Recognition of a DUF7344 domain by a nanobody

A surface that mixes opposite charges with hydrocarbon poses a chemical problem: a binder must repay the cost of stripping water from polar groups without pairing like charges. The site considered here, on a largely helical part of a DUF7344 domain-containing protein from Halegenticoccus, is such a surface. The binder is a nanobody of 116 residues.

Target sequence: MAAENSELSGRDEVNDVSELLSNPRRQYVVEALDASDGDSVELAALVDDVRELEAADSGGVTDDRTAVALELHHVHLPKLADIGVATYDADRKRVTPDRTRVADLLRAAKEAYRLLSSDA

Starting nanobody: QVQLVESGGGLVQPGGRLRLSCAASGFTSSIELMQWYRQSPGTERELVAAILSKDGGTDYGDSVKGRFTISRDNAKTTVYLEMNSLKPEDTATYYCSALTDSGKYWGRGTQVTVSS

Computed backbone of the complex, before any changes:
């Protein structure tokens, strides 16, 4: 059935991966942060990166720029900050990723996906 | 059952006004954001207005700023769009949308036609 007892190392990691996996746009935000350079990222640049990733997966279709920016600013970046993936300065619209935490979370999410798909 | 039901669309002359409603029901996750979108044939779907559940903050698309107002009732289960100074270019199907932790939900839309 499911390999539950050793799939993830702790309750905090399970909750963090669950929060990431529950919304595809949030996953793209983390992927874009992982691929970014420098100490911090402007919200506007992050919006462009997320839209590009979404369009690549959806045959060129994604929401307009204002809709994506609004969701990142009000919903996704605050949630990612709550789980320690980044800090978000809402006034300056700048995101400072914790690059070790970003990489760890993506690795844990990929491992969780692999374990769920190995059920056969 | 998650439902978003739009109402209030219709035919109106330029310069007129309409009020759209969107009733939300059946949600088990909290709604974080309610939005209005619109789409005309042959165009991309456009954000019109949004309202945040946490503090009632609002935002608007550039083409409707100053003419449209989004609001909600005290129970936060119905969202409204007051449309003033309507123009022929406002003709579209208007869709209500709700963003939750688990994803984005859509209503079936209501037609607004502004004819000269």
């Amino acid at each position: 059935m499911a390999a539950e007892n050793s799939e993830l190392s702790g309750r905090d990691e399970v909750n963090d991966v669950s929060e990431l996996l529950s919304n595809p746009r949030r996953q793209y935000v983390v992927e874009a942060l992982d691929a970014s350079d420098g100490d911090s990222v402007e919200l506007a640049a992050l919006v462009d990166d997320v839209r590009e990733l979404e369009a690549a997966d959806s045959g060129g279709v994604t929401d307009d720029r204002t809709a994506v920016a609004l969701e990142l600013h009000h919903v996704h970046l605050p949630k990612l900050a709550d789980i320690g993936v980044a800090t978000y300065d809402a006034d300056r619209k700048r995101v400072t990723p914790d690059r070790t935490r970003v990489a760890d979370l993506l690795r844990a999410a990929k491992e969780a996906y692999r374990l769920l798909s190995s059920d056969a | 059952q998650v439902q978003l039901v739009e109402s209030g669309g219709g035919l109106v002359q330029p310069g007129g006004r309409l009020r759209l409603s969107c009733a939300a029901s059946g949600f088990t996750s909290s709604i974080e954001l309610m939005q209005w979108y619109r789409q005309s044939p042959g165009t991309e779907r456009e954000l019109v207005a949004a309202i945040l559940s946490k503090d009632g903050g609002t935002d608007y698309g550039d083409s409707v700023k100053g003419r449209f107002t989004i609001s909600r009732d005290n129970a936060k289960t119905t969202v409204y769009l007051e449309m003033n100074s309507l123009k022929p270019e406002d003709t579209a199907t208007y869709y209500c949308s709700a963003l939750t932790d688990s994803g984005k939900y859509w209503g079936r839309g209501t037609q607004v036609t502004v004819s000269s």

Numbering is sequential along each chain, without an antibody numbering scheme. All complexes are computer models, and the binding outcomes are predicted from them rather than measured. Each step makes substitutions in the parent sequence, the best design so far, and is compared with it.

Step 1. L33N, L52N and K104I alter all three binding loops. Binder Leu33 rests on target Leu70 and Leu52 on target His74, while Lys104 forms salt bridges with target Asp63 and Glu71, close to the like charge of target Arg25. There is reason to expect much weaker binding, and the parent stays. No reliable complex emerges. Lost hydrophobic contact and lost ion pairs are both plausible causes.

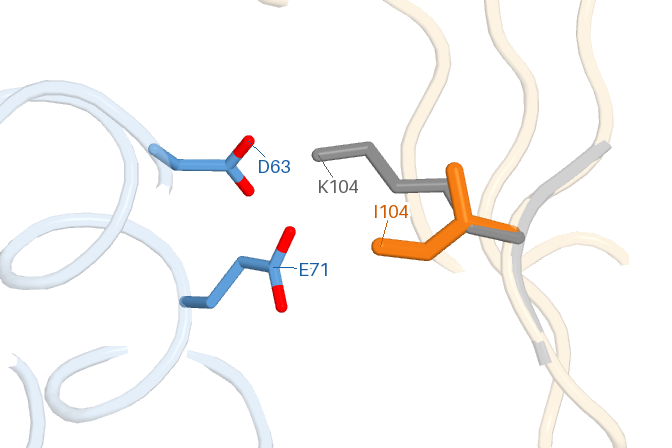
K104I overlaid on the parent's pose near Asp63 and Glu71, with the old side chain gray, the new one orange and target residues blue. Only one of the repeated predictions is pictured each time, with dashes for its possible hydrogen bonds; the discussion ignores those that don't recur across predictions.

Step 2. E32D shortens a CDR1 side chain that pairs with target Lys79. Predicted affinity is higher, and this variant becomes the parent. Asp32 keeps the salt bridge and packs against target Val75. Binder Leu33 also reaches Val75, and binder Asp59 gains a hydrogen bond to target His74. The shorter acid probably lets the loop sit closer while preserving the ion pair.

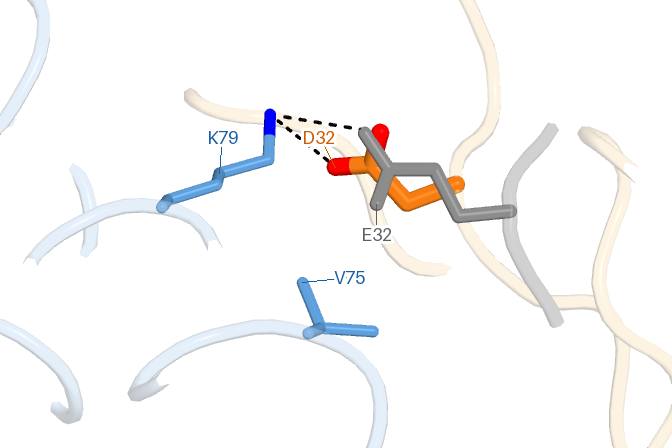
E32D with target Val75 and Lys79.

Step 3. L52R and K54R change CDR2, where Leu52 lies against target His74 and Lys54 has no lasting contact. Think of the pair as a predicted downgrade; it is not kept. Arg52 both packs against His74 and hydrogen-bonds to it, while Arg54 only grazes it. These contacts do not explain the decline.

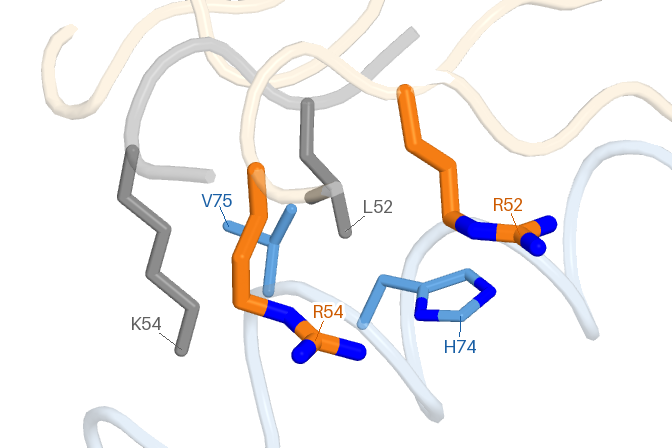
L52R and K54R with target His74 and Val75.

Step 4. Q35K, L52R and S102G come together. In the parent, Gln35 of CDR1 brushes target Leu70 and Glu71, Leu52 meets target His74, and Ser102 of CDR3 skims target Ser22, Asn23 and Pro24. The variant is a far weaker predicted hit and is dropped. Lys35 pairs with Glu71, Arg52 bonds to the His74 backbone, and Gly102 makes no stable contact. Binder Leu33 and Ala50 leave Leu70, and Asp59 loses its bond to His74, suggesting that the new polar contacts come at the expense of fit.

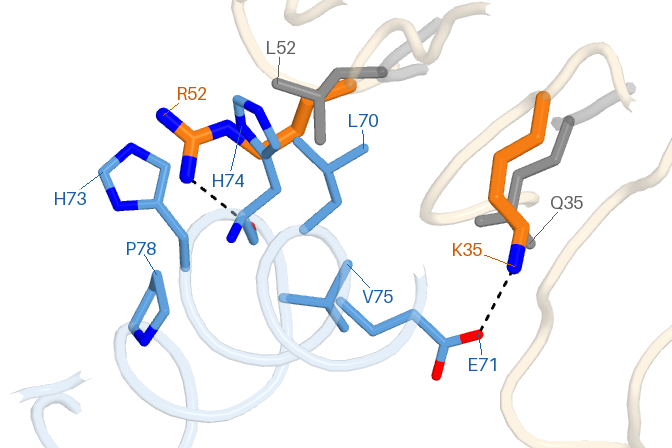
L52R and Q35K with target Leu70, Glu71, His74 and neighboring residues.

Step 5. L33F and L52H put rings in place of the leucines that cover target Leu70, Val75 and His74, while K104T removes the lysine paired with target Asp63 and Glu71. Binding is expected to be much weaker, so the parent stands. The complex cannot be modeled with confidence. The rings may fit poorly, but the missing charge could matter as well.

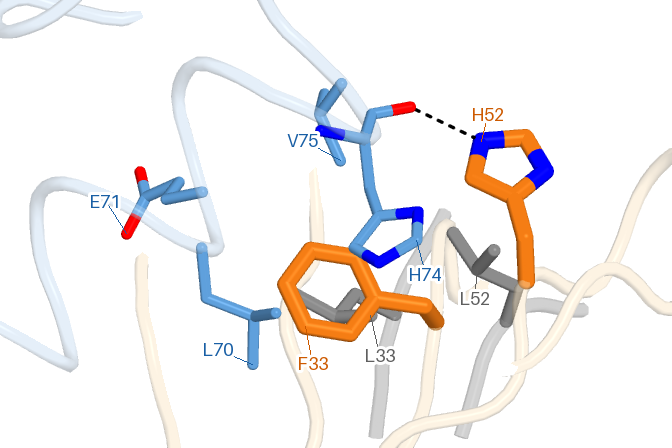
L33F and L52H with target Leu70, Glu71, His74 and Val75.

Step 6. Q35K alone replaces the glutamine at the edge of target Leu70 and Glu71. Computed affinity seems about the same, and the parent is retained. Lys35 forms a salt bridge with Glu71 but approaches positive target Arg25. Framework Tyr37 and Leu47 gain contacts with target Asp63 and Asp64, respectively, while the binder gives up contacts at Leu70, His74 and Val75. Gains and losses appear to cancel.

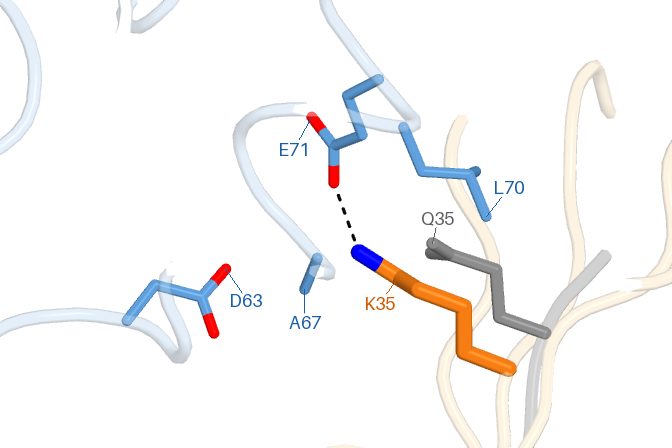
Q35K with target Asp63, Ala67, Leu70 and Glu71.

Step 7. L52R and K104H replace the leucine on target His74 and the lysine bridging target Asp63 and Glu71. The models make this a large downgrade, and it is discarded. Arg52 hydrogen-bonds to His74, and His104 to Glu71. The salt bridges from position 104 vanish, binder Leu33 and Ala50 leave target Leu70, and binder Leu47 loses its backbone bond to target Asp64. The pair probably shifts the binder off its hydrophobic footing.

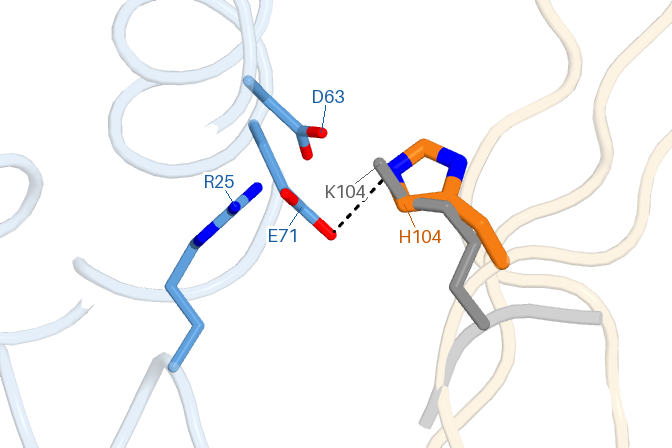
K104H with target Arg25, Asp63 and Glu71.

Step 8. Q35R and A50R enlarge residues beside target Leu70. D101V replaces a CDR3 aspartate that pairs with target Arg26 and Lys79 and makes backbone hydrogen bonds involving target Ser22 and Asn23. The result is a much weaker predicted hit, with no dependable binding geometry, and is rejected. Valine cannot form those ion pairs, and the arginines may crowd the interface.

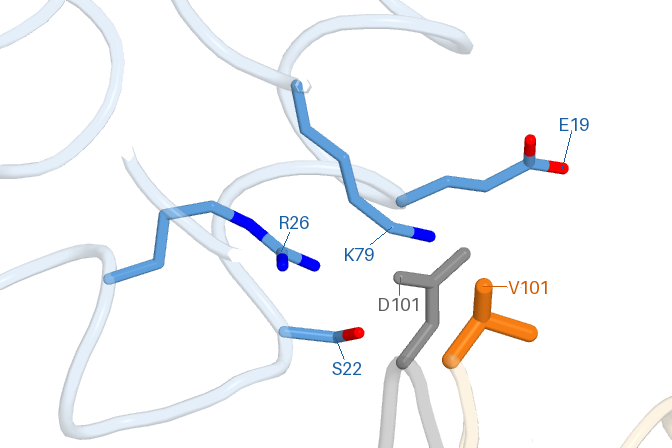
D101V overlaid on the parent's pose near target Glu19, Ser22, Arg26 and Lys79.

Step 9. L33H and L52P replace the leucines on target Leu70, Val75 and His74, and G103L enlarges a CDR3 glycine that skirts target Asn23 and Pro24. Far weaker binding is expected, and the parent continues. His33 moves to His74, Pro52 and Leu103 find no lasting partner, and binder Ala50 leaves Leu70. An added backbone bond between binder Asp101 and target Arg26 apparently cannot offset the lost nonpolar contact.

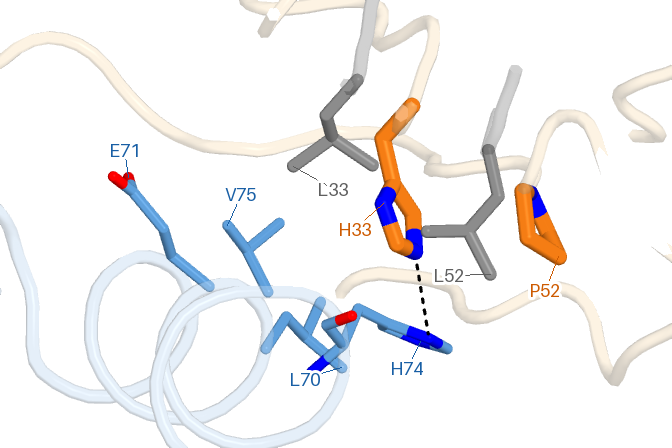
L33H and L52P with target Leu70, Glu71, His74 and Val75.

Step 10. Q35K, S102G and K104H are combined. Gln35 and Ser102 touch the target only lightly, whereas Lys104 pairs with target Asp63 and Glu71 near Arg25. Affinity is seemingly higher in the model, and all three are carried forward. Lys35 takes over the salt bridge to Glu71, His104 packs against and hydrogen-bonds to that glutamate, and Gly102 grazes target Ser22. Other contacts shift as in step 6. Since Q35K alone is neutral, the benefit may come from having one lysine rather than two near Arg25, though Gly102 could contribute.

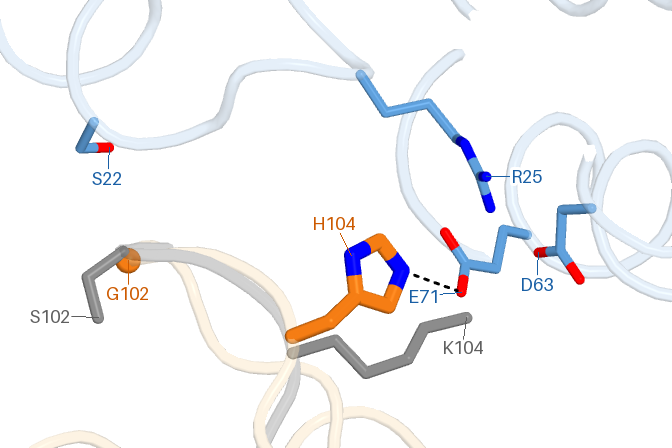
K104H and S102G with target Ser22, Arg25, Asp63 and Glu71.

Step 11. T100V, D101E and H104R alter CDR3. Thr100 has a backbone hydrogen bond with target Asn23, Asp101 pairs with target Arg26 and Lys79, and His104 contacts target Glu71. The set counts as a predicted downgrade and is not adopted. Val100 loses the hydrogen bond, while Glu101 keeps the salt bridges. Arg104 pairs with Glu71 but brings another positive charge near target Arg25. That repulsion and the lost bond are possible costs.

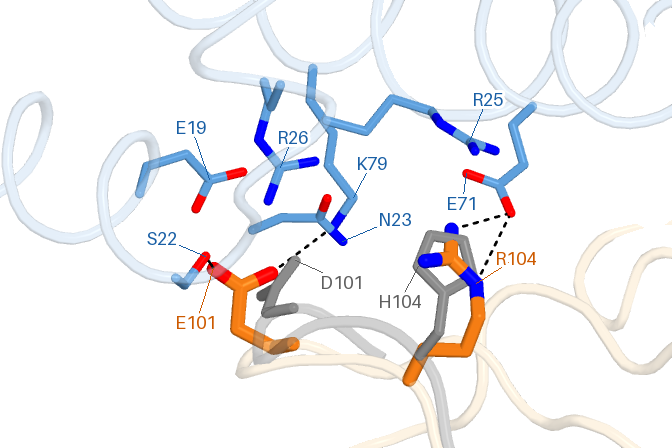
D101E and H104R with target Ser22, Arg25, Arg26, Glu71, Lys79 and neighboring residues.

Step 12. D32W replaces the aspartate on target Val75 and Lys79, and K54H a lysine just within reach of target His74. This is a far weaker hit by prediction, and the parent remains. No trustworthy complex is obtained. The bulky, uncharged tryptophan is the likelier cause, although it is not tested alone.

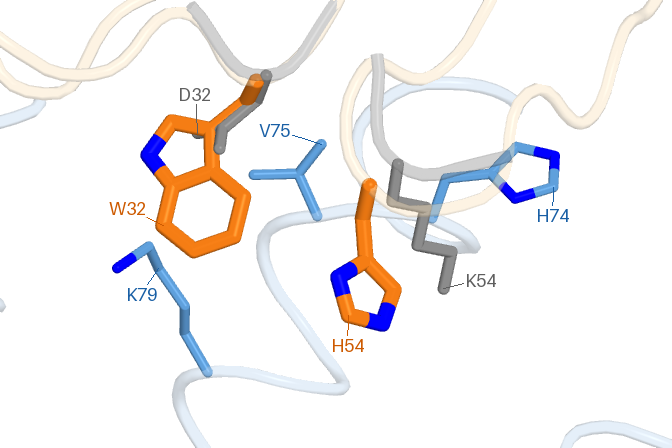
D32W and K54H with target His74, Val75 and Lys79.

Step 13. L52R, G102S and H104S replace residues that touch target His74, Ser22 and Glu71, respectively. Binding is expected to be neither stronger nor weaker, so the parent is unchanged. Arg52 adds a hydrogen bond to His74, the serines make only glancing contact, and binder Thr100 loses its bond to target Asn23. The gain may balance the losses, with binder Lys35 perhaps sufficing as a partner for Glu71.

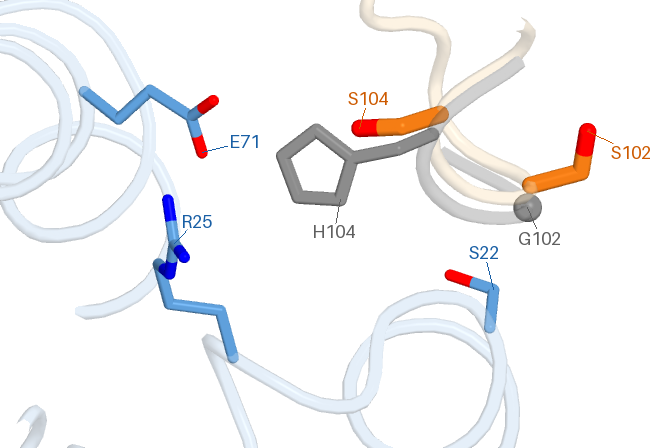
H104S and G102S with target Ser22, Arg25 and Glu71.

Step 14. D32N neutralizes the partner of target Lys79, and L52D puts an acid in place of the leucine on target His74. Predicted affinity is much lower, and neither is kept. Asn32 still packs against target Val75 but has no salt bridge. Asp52 hydrogen-bonds to His74, and binder Leu33 slips there from target Leu70. Both the missing ion pair and the altered packing probably contribute.

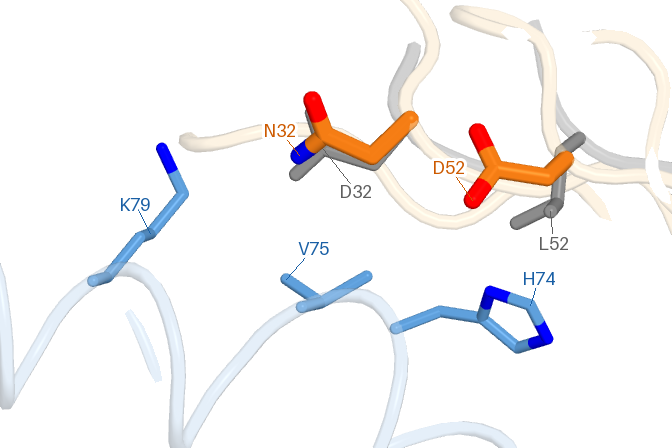
D32N and L52D with target His74, Val75 and Lys79.

Step 15. D32N, K35E and H104F change the residue paired with target Lys79 and both residues bonded to target Glu71. Think of these as a large predicted downgrade, again leaving the parent in place. The model finds no convincing pose. Glu35 would probably repel Glu71, and neither Asn32 nor Phe104 can reproduce its predecessor's polar interaction.

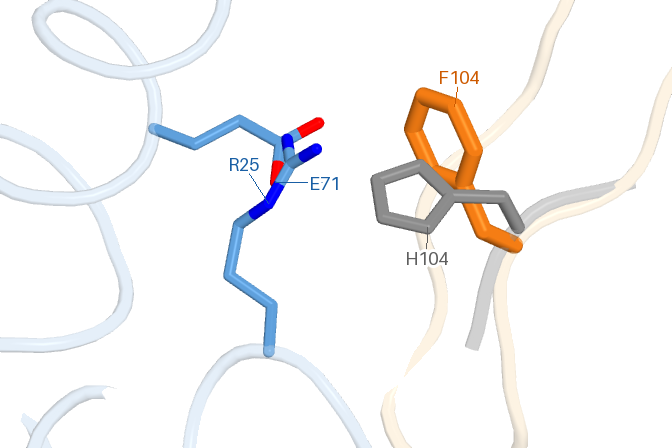
H104F overlaid on the parent's pose near target Arg25 and Glu71.

Step 16. L33M replaces the leucine on target Leu70, and G102S restores serine beside target Ser22. The variant is a stronger predicted hit and becomes the parent. Met33 spans Leu70 and target Glu71, although binder Ala50 loses contact with Leu70. Ser102 only brushes target Ser22, Asn23 and Pro24. The flexible, unbranched methionine plausibly follows the helix surface better, but its effect is not isolated.

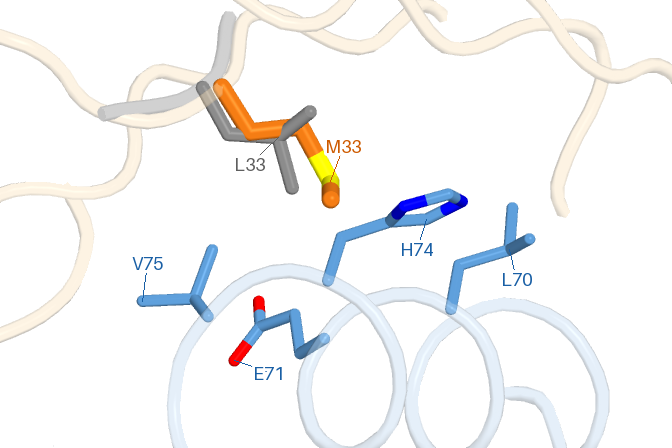
L33M with target Leu70, Glu71, His74 and Val75.

Step 17. L52R, K54R and S102M replace the leucine on target His74, the lysine grazing it, and the serine skimming target Ser22 through Pro24. There is reason to expect stronger binding, and all three are kept. Arg52 adds a hydrogen bond to its packing on His74, Arg54 has no lasting contact, and Met102 remains peripheral. The same arginines are unfavorable in step 3, so Met102 or the intervening substitutions presumably make the difference; the contacts do not show which.

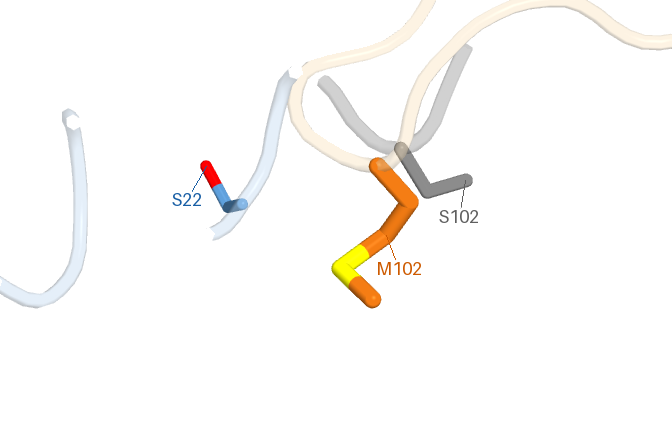
S102M with target Ser22.

This last variant is the best overall, with a confidently modeled interface and much stronger predicted binding than the starting nanobody. It carries E32D, L33M, Q35K, L52R, K54R, S102M and K104H.

Final nanobody: QVQLVESGGGLVQPGGRLRLSCAASGFTSSIDMMKWYRQSPGTERELVAAIRSRDGGTDYGDSVKGRFTISRDNAKTTVYLEMNSLKPEDTATYYCSALTDMGHYWGRGTQVTVSS

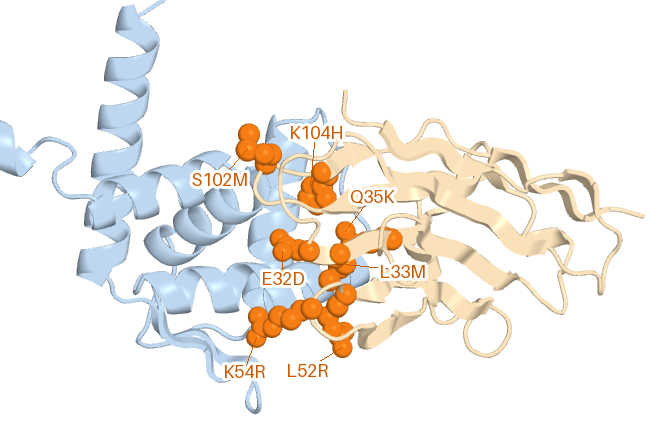
The final complex, with the target pale blue, the binder pale orange and side chains that differ from the start as orange spheres.

The predictions favor a hydrophobic center bordered by matched charges. Binder position 33 suits a flexible nonpolar side chain on target Leu70, with Leu99 against target Val75 and framework Tyr37 and Leu47 covering target Asp63 through Ala67. Short acids at binder positions 32 and 101 meet target Lys79, the latter also reaching Arg26. Target Glu71 is well served by binder Lys35 together with His104. Binder position 52 should cover target His74, with leucine or, in a suitable background, arginine.

Although the evidence comes from combined substitutions, the predictions argue against removing either acid, placing rings or polar groups at binder position 33, putting an acid opposite target Glu71, or crowding positive charges near target Arg25. Above all, they disfavor polar contacts gained by pulling binder residue 33 away from target Leu70.